The target is the Transcription regulator PadR N-terminal domain-containing protein.

Target sequence: MHSQMLKGVLEGCILYIISQEEVYGYELSTKLNKYGFTFVSEGSIYPLLLRMQKEKLIEGTLKASSLGPKRKYYHVTDKGLEQLEEFKKSWGMVSTTVNNLLQGE

Starting antibody Fv, each chain numbered sequentially: VH: QVQLKESGPGLVAPSQSLSITCTVSGFDLDDVNMHWVRQPPGKGLEWLGMMYGNGDTRYNSALKSRLSISKDNSKSQVFLKMNSLQTDDTAMYYCASDTEETLGSLAYWGQGTSVTVSS VL: DIVMTQSPSSLAMSVGQKVTMNCKSSQSVYDLVWDKEWLAWYQQKPGQSPKLLIYFASTRASGVPDRFIGSGSGTDFTLTISSVEAEDLADYFCQQVEEPPHTFGGGTKVEIK

Modelled complex:
Amino acid sequence: MHSQMLKGVLEGCILYIISQEEVYGYELSTKLNKYGFTFVSEGSIYPLLLRMQKEKLIEGTLKASSLGPKRKYYHVTDKGLEQLEEFKKSWGMVSTTVNNLLQGE
Amino acid sequence: QVQLKESGPGLVAPSQSLSITCTVSGFDLDDVNMHWVRQPPGKGLEWLGMMYGNGDTRYNSALKSRLSISKDNSKSQVFLKMNSLQTDDTAMYYCASDTEETLGSLAYWGQGTSVTVSS
Amino acid sequence: DIVMTQSPSSLAMSVGQKVTMNCKSSQSVYDLVWDKEWLAWYQQKPGQSPKLLIYFASTRASGVPDRFIGSGSGTDFTLTISSVEAEDLADYFCQQVEEPPHTFGGGTKVEIK
Repeated sequence: MHSQMLKGVLEGCILYIISQEEVYGYELSTKLNKYGFTFVSEGSIYPLLLRMQKEKLIEGTLKASSLGPKRKYYHVTDKGLEQLEEFKKSWGMVSTTVNNLLQGE
Repeated sequence: QVQLKESGPGLVAPSQSLSITCTVSGFDLDDVNMHWVRQPPGKGLEWLGMMYGNGDTRYNSALKSRLSISKDNSKSQVFLKMNSLQTDDTAMYYCASDTEETLGSLAYWGQGTSVTVSS
Repeated sequence: DIVMTQSPSSLAMSVGQKVTMNCKSSQSVYDLVWDKEWLAWYQQKPGQSPKLLIYFASTRASGVPDRFIGSGSGTDFTLTISSVEAEDLADYFCQQVEEPPHTFGGGTKVEIK
């Protein structure tokens, strides 16, 4: 139950980060930790990335990296952008509603 | 039906490089994580490194400077290269993979290929 | 690196006895996102490749007999063979798959008297 909510939120956050700039897996993990997702490990993230790529929400492109040879950078597909917009709407409604309930006891 | 098979040189001289090929059938290399593990004679298992389905690699901390892993999807092959071999690199070398079911746990193993480092 | 410590290093049992072996990790291998313990157990019979027995600390891999029972959480894990058989003569290894390097324990050798 708790993990299903976390996966959905993480997928939305991953879509957002990738929509802002092309990133590869290590950069994505670092960015998530920077925003407070410090409980997320590589074991958490990489299966989500594989699933999102299979669902055609993201795609990888081999590009040169300052850290050495070419790396796969992700970008968001049109389908992924649609899902990102749905996530933004859903999260806005859910977060507002839950916060009102918890604060307005 | 999944099969993994390692192919390597058998005997390598000290200070030379090792190249091992893992030939895979039964799945797409982009769908799984591929790993390399070695086992010196009479000893335990040592994780060498991995390649995630997306192509990102990770290596054993102590061996990182000597290792590289790559793949060729069109041939369904994963490659391990190890530089500057010494006699204590003598071991059985395995390739292995997880599945979507096991998520990182190594469900499939090759038979292994023996590598001896000797002059 | 996460250090995996197995105990005992070896043991010998008669057929039908209960075998218990332990694996400790230097830090938790619990994953909140997937709600799983990133801990695997492998069996390696003499002259053979390792075989996955248990993943997620307690889930038996396909074809693994019910006598193999994985348990534990966080940093402390146990593999139990409820009634050991002659064919269980093997080395047993735990592995964490929480983060690279995906370290193995040193192994437990099970001998049958």

All structures and changes in binding described here are predictions, not measurements.

## Candidate 1

Heavy E100Y + light E98Q ranks about level with the starting design, which remains the parent sequence. Heavy Y100 trades a salt bridge with target K54 for packing against target L50 and R51. Light Q98 loses the hydrogen bond to target S41 but keeps its backbone bond to target G43. The gains and losses may cancel, or each may matter little.

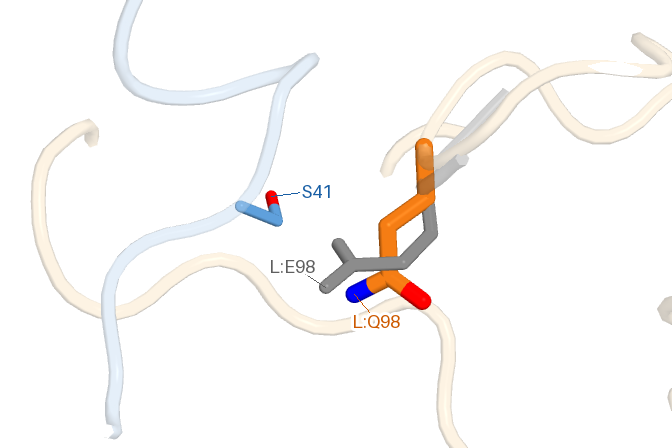
Light E98Q beside target S41, with the old side chain gray, the new one orange and the target blue. In every panel, a dashed line is a polar contact in that particular model; a bond that most other predictions lack is treated as absent in the text.

## Candidate 2

Light L32H leaves predicted binding essentially unchanged and is not kept. The leucine rests against target L6 and F39, whereas histidine only grazes them and target S3. Light E98 gains packing against target S41. This hydrophobic contact seems to tolerate some loosening.

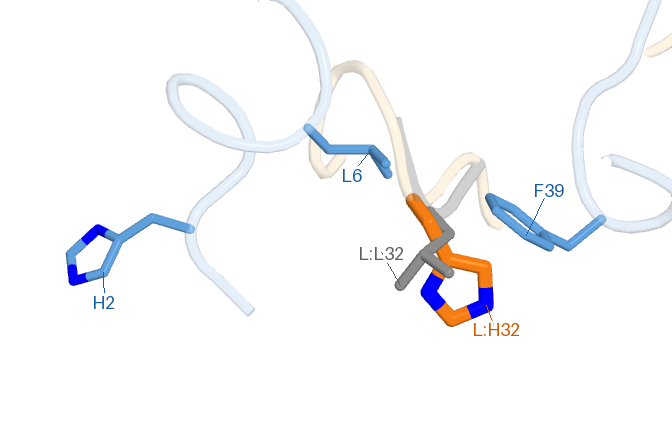
Light L32H with target H2, L6 and F39.

## Candidate 3

Heavy R58Y + heavy E100D ranks better and becomes the parent sequence. Heavy Y58 gives up arginine's salt bridge with target E42, but lies against target E42 and Y46 and still hydrogen-bonds to the latter. The shorter heavy D100 retains the salt bridge with target K54.

Nearby, heavy D56 gains a hydrogen bond to the target Y26 backbone, while heavy Y52 loses one to target E42. Aromatic packing may suit this patch better than a charge pair, though either mutation could be responsible.

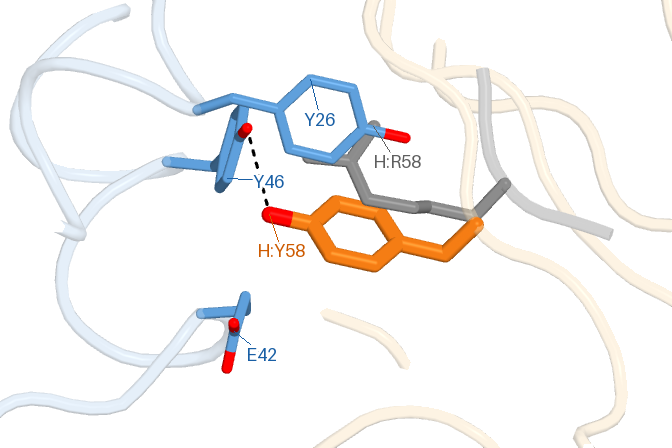
Heavy R58Y with target Y26, E42 and Y46.

## Candidate 4

Heavy N54K + heavy D56T is predicted to diminish binding sharply. In the parent sequence, heavy N54 hydrogen-bonds to target Y74 and the target K72 backbone. Heavy D56 bonds to target Y46 and the backbone of target G25 and Y26, and pairs with target R71. The mutant cannot be placed reliably, so disruption of this polar network is only a plausible explanation.

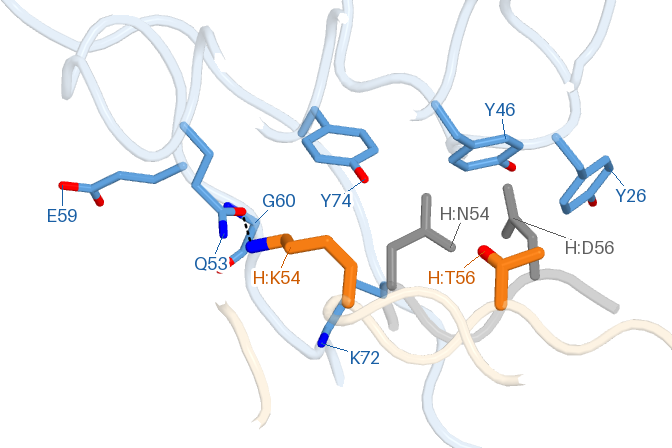
Heavy N54K + heavy D56T, with target residues including Y26, Y46, K72 and Y74.

## Candidate 5

Heavy G55Y + light W34Y outperforms the parent sequence in silico by a wide margin, and both mutations carry forward. Where glycine only brushed target R71, heavy Y55 reaches target L62 and K70. Light Y34 keeps tryptophan's packing against target K7, S44 and P47, but loses target L48 and the hydrogen bond to the target S44 backbone.

The salt bridge with target K54 passes from heavy D100 to heavy D31, and light D31 gains a bond to target S41. Heavy N54 loses its backbone bond to target K72, and heavy D56 its pairing with target R71. The surface newly buried by heavy Y55 is an appealing explanation, but the two mutations are not separated.

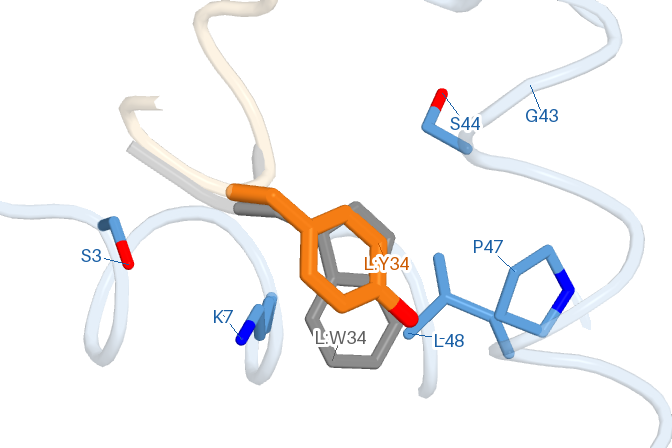
Light W34Y, with target residues including K7, S44, P47 and L48.

## Candidate 6

With heavy Y52F + heavy D56K, the Fv is predicted to bind far more weakly. Both original residues sit against target Y46, and no dependable structure emerges for the mutant. Lysine cannot accept hydrogen bonds as aspartate does, which probably hurts beside the target Y26 backbone. The hydroxyl missing from heavy F52 could also contribute.

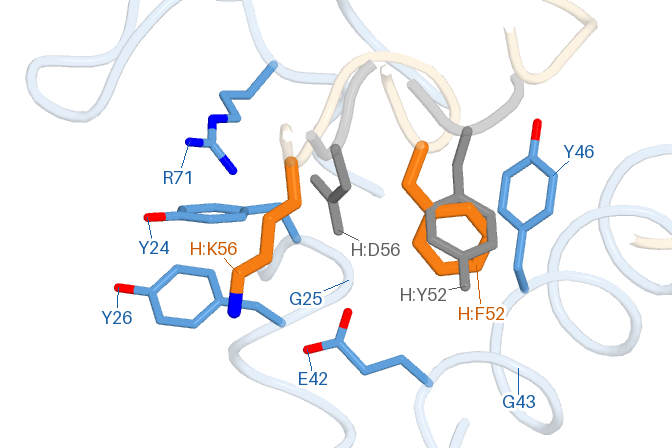
Heavy Y52F + heavy D56K, with target residues including Y26, E42, Y46 and R71.

## Candidate 7

Heavy Y55A + heavy L103V ranks far below the parent sequence. Alanine no longer reaches target L62 and K70, while valine still meets target P47. Heavy D31 also loses its salt bridge, and light Y34 its contact with target P47. Removing the ring looks like the larger cost, although valine may share the blame.

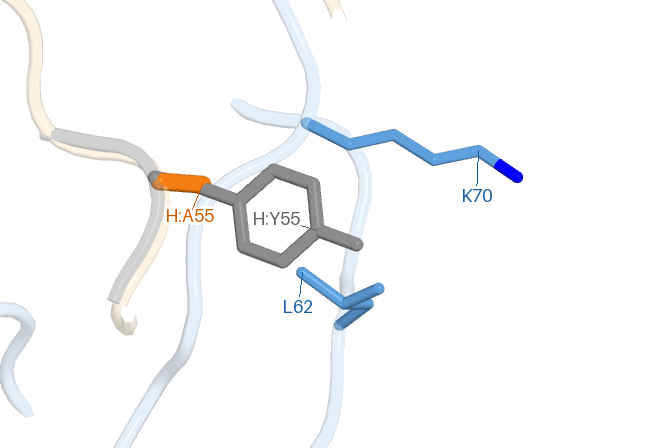
Heavy Y55A with target L62 and K70.

## Candidate 8

Light W38Y is predicted to boost binding and joins the parent sequence. Tryptophan only skims target S41, G43 and S44, whereas tyrosine settles against target G43 and hydrogen-bonds to its backbone. Light E98 adds a bond to target S41, and heavy D56 adds packing against target G25.

Here the gain belongs to a single mutation. Glycine leaves the target backbone accessible, which likely favors a smaller ring tipped with a hydroxyl.

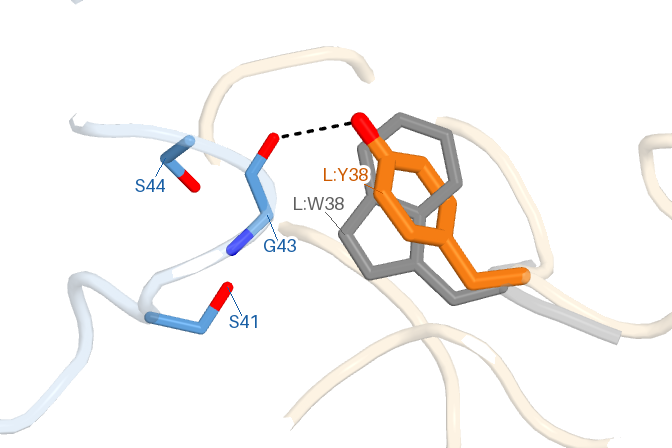
Light W38Y with target S41, G43 and S44.

## Candidate 9

Heavy N54S + heavy Y58Q underperforms in silico. Serine stays against target K72 and bonds to it backbone to backbone, but loses asparagine's contacts with target Y46 and Y74. Glutamine hydrogen-bonds to target E42 but gives up tyrosine's contacts with target Y26 and Y46. The new polar bonds apparently cannot replace the fit against these aromatic residues.

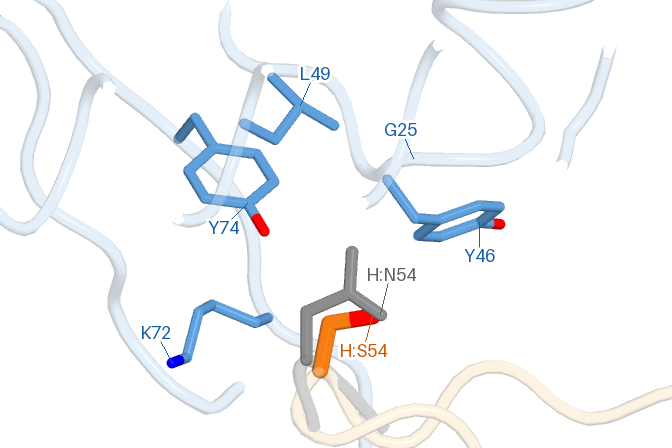
Heavy N54S, with target residues including Y46, K72 and Y74.

## Candidate 10

A large drop in predicted binding follows heavy Y55N + heavy Y58R. Heavy N55 keeps target L62 but loses target K70. Heavy R58 recovers the salt bridge with target E42 at the expense of target Y26 and Y46. Both rings go together, so their shares are unknown, but charge pairing seems a poor substitute for their packing.

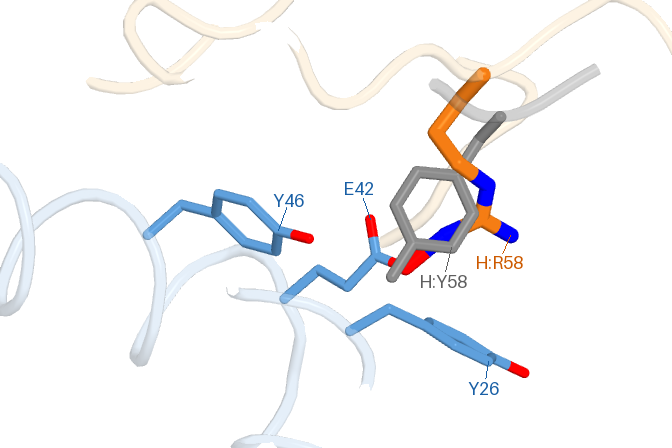
Heavy Y58R with target Y26, E42 and Y46.

## Candidate 11

Heavy N54Q + heavy D56Y ranks far worse. The modelled complex is too uncertain to show new contacts. In the parent sequence, heavy D56 tucks against the backbone of target G25 and Y26, and heavy N54 bonds to target Y74. Larger side chains may not fit that geometry.

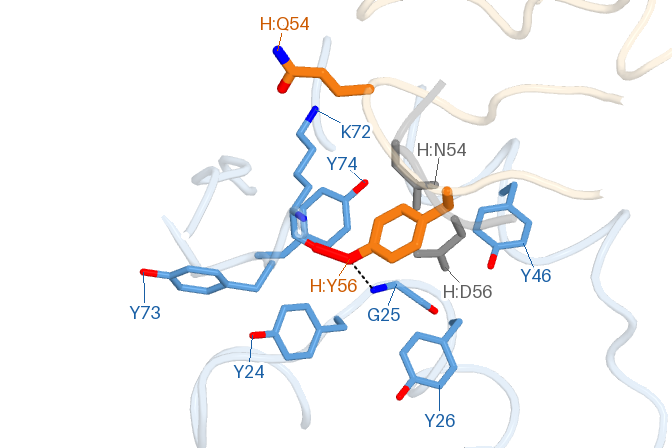
Heavy N54Q + heavy D56Y, with target residues including G25, Y26, Y46 and Y74.

## Candidate 12

Heavy Y55G + light L32I is predicted to bind much more weakly. Returning to glycine abandons target L62 and K70, and heavy D31 loses its salt bridge. Light I32 keeps target L6 and exchanges target F39 for M1. Since histidine was tolerated at light position 32 in an earlier parent sequence, the missing tyrosine is the likelier cause.

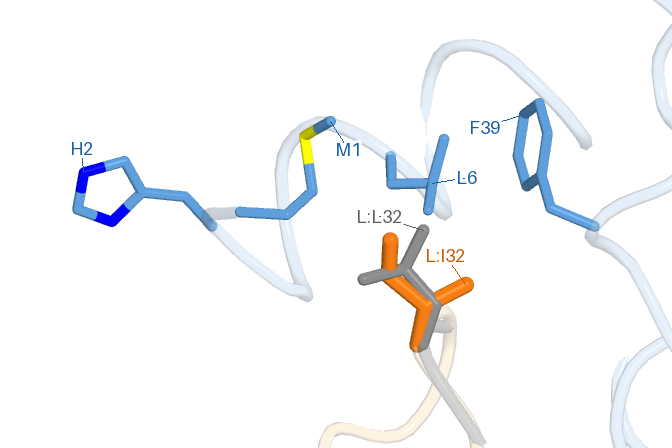
Light L32I with target M1, H2, L6 and F39.

## Candidate 13

Heavy D30K + heavy Y58Q ranks worse than the parent sequence. Heavy D30 only grazes target L50, and lysine finds no lasting partner. Heavy Q58 retains just a faint contact with target E42, losing target Y26 and Y46. The decline echoes candidate 9 and points toward their shared glutamine, without isolating it.

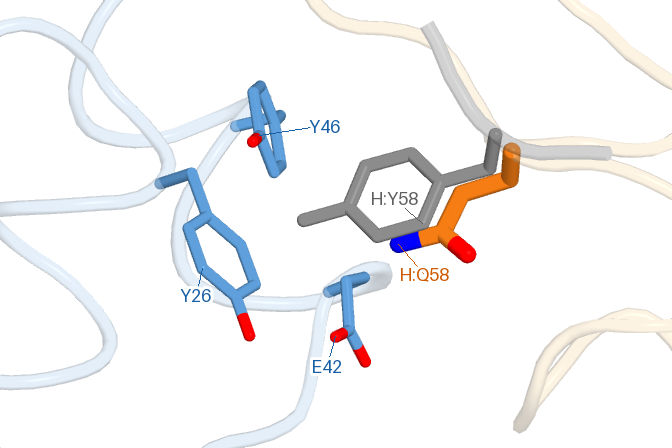
Heavy Y58Q with target Y26, E42 and Y46.

## Candidate 14

On its own, heavy D56S greatly underperforms in silico. Serine hydrogen-bonds to target E42 instead of target G25, Y26 and Y46. Heavy Y58 also loses target Y46, and new contacts to that residue from heavy N33 and G53 do not compensate. This suggests that the carboxylate both anchors the loop and positions its neighbors.

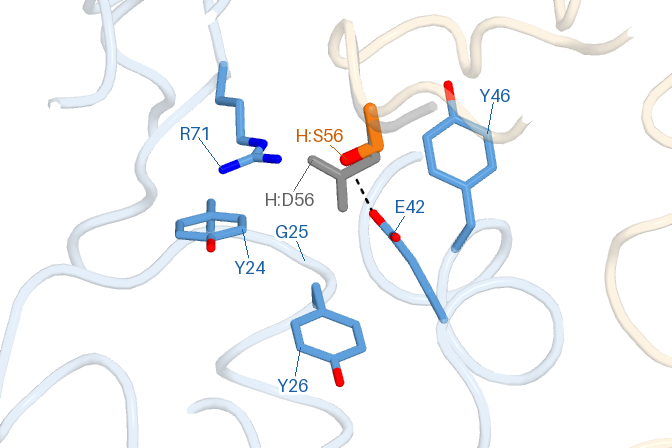
Heavy D56S, with target residues including G25, Y26, E42 and Y46.

## Candidate 15

Heavy Y55F + heavy L103S is predicted to diminish binding severely. Phenylalanine leaves target L62 and K70 for target Y46, L49 and Y74, while heavy N54 loses its contacts with target Y46 and Y74. Heavy S103 still touches target P47. Without its hydroxyl, the ring may favor a more buried site and displace its neighbor, but shrinking heavy L103 could matter too.

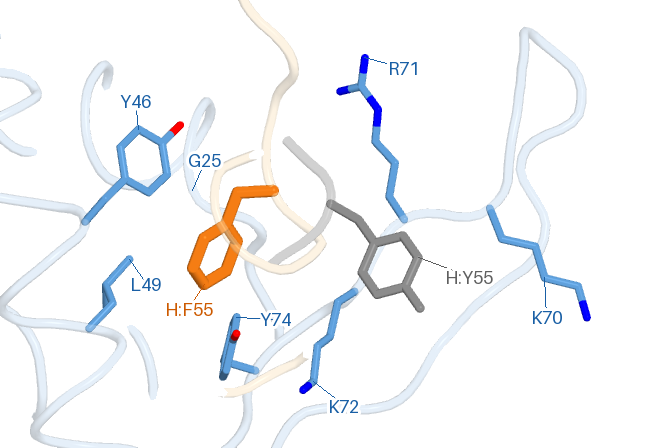
Heavy Y55F, with target residues including Y46, L49, K70 and Y74.

## The resulting design

Candidate 8 is the best overall and ranks far above the start, with a confidently predicted interface. It carries heavy G55Y + heavy R58Y + heavy E100D + light W34Y + light W38Y.

Final sequence: VH: QVQLKESGPGLVAPSQSLSITCTVSGFDLDDVNMHWVRQPPGKGLEWLGMMYGNYDTYYNSALKSRLSISKDNSKSQVFLKMNSLQTDDTAMYYCASDTDETLGSLAYWGQGTSVTVSS VL: DIVMTQSPSSLAMSVGQKVTMNCKSSQSVYDLVYDKEYLAWYQQKPGQSPKLLIYFASTRASGVPDRFIGSGSGTDFTLTISSVEAEDLADYFCQQVEEPPHTFGGGTKVEIK

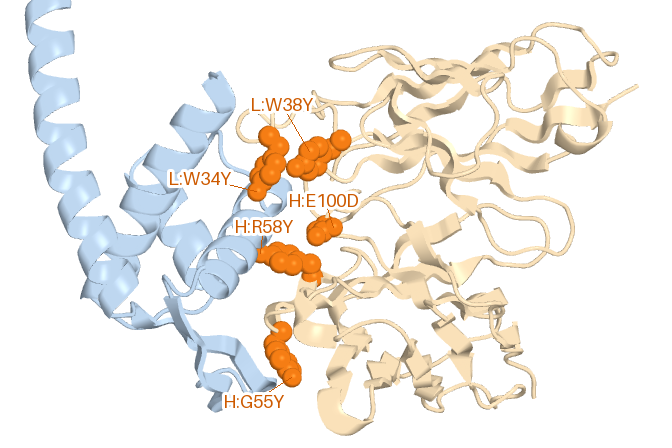
The final complex, with the target pale blue, the binder pale orange and side chains that differ from the start as orange spheres.

## What this target wants

The predictions favor a heavy CDR2 that combines short polar side chains with tyrosines. Heavy D56, bonded to target Y46 and the backbone of target G25 and Y26, has the most direct support. Paired mutations also argue for heavy Y55 against target L62 and K70, heavy Y58 across target Y26, E42 and Y46, and, less clearly, heavy N54 beside target Y74.

On the light chain, Y38 is preferred over tryptophan at target G43, Y34 is compatible with the surface around target P47, and position 32 shows some tolerance.

The predictions discourage replacing heavy D56, removing the ring or hydroxyl of heavy Y55, and trading heavy Y58 for a flexible polar or charged side chain. Heavy L103 is safest left against target P47, although its smaller replacements appear only alongside mutations of heavy Y55.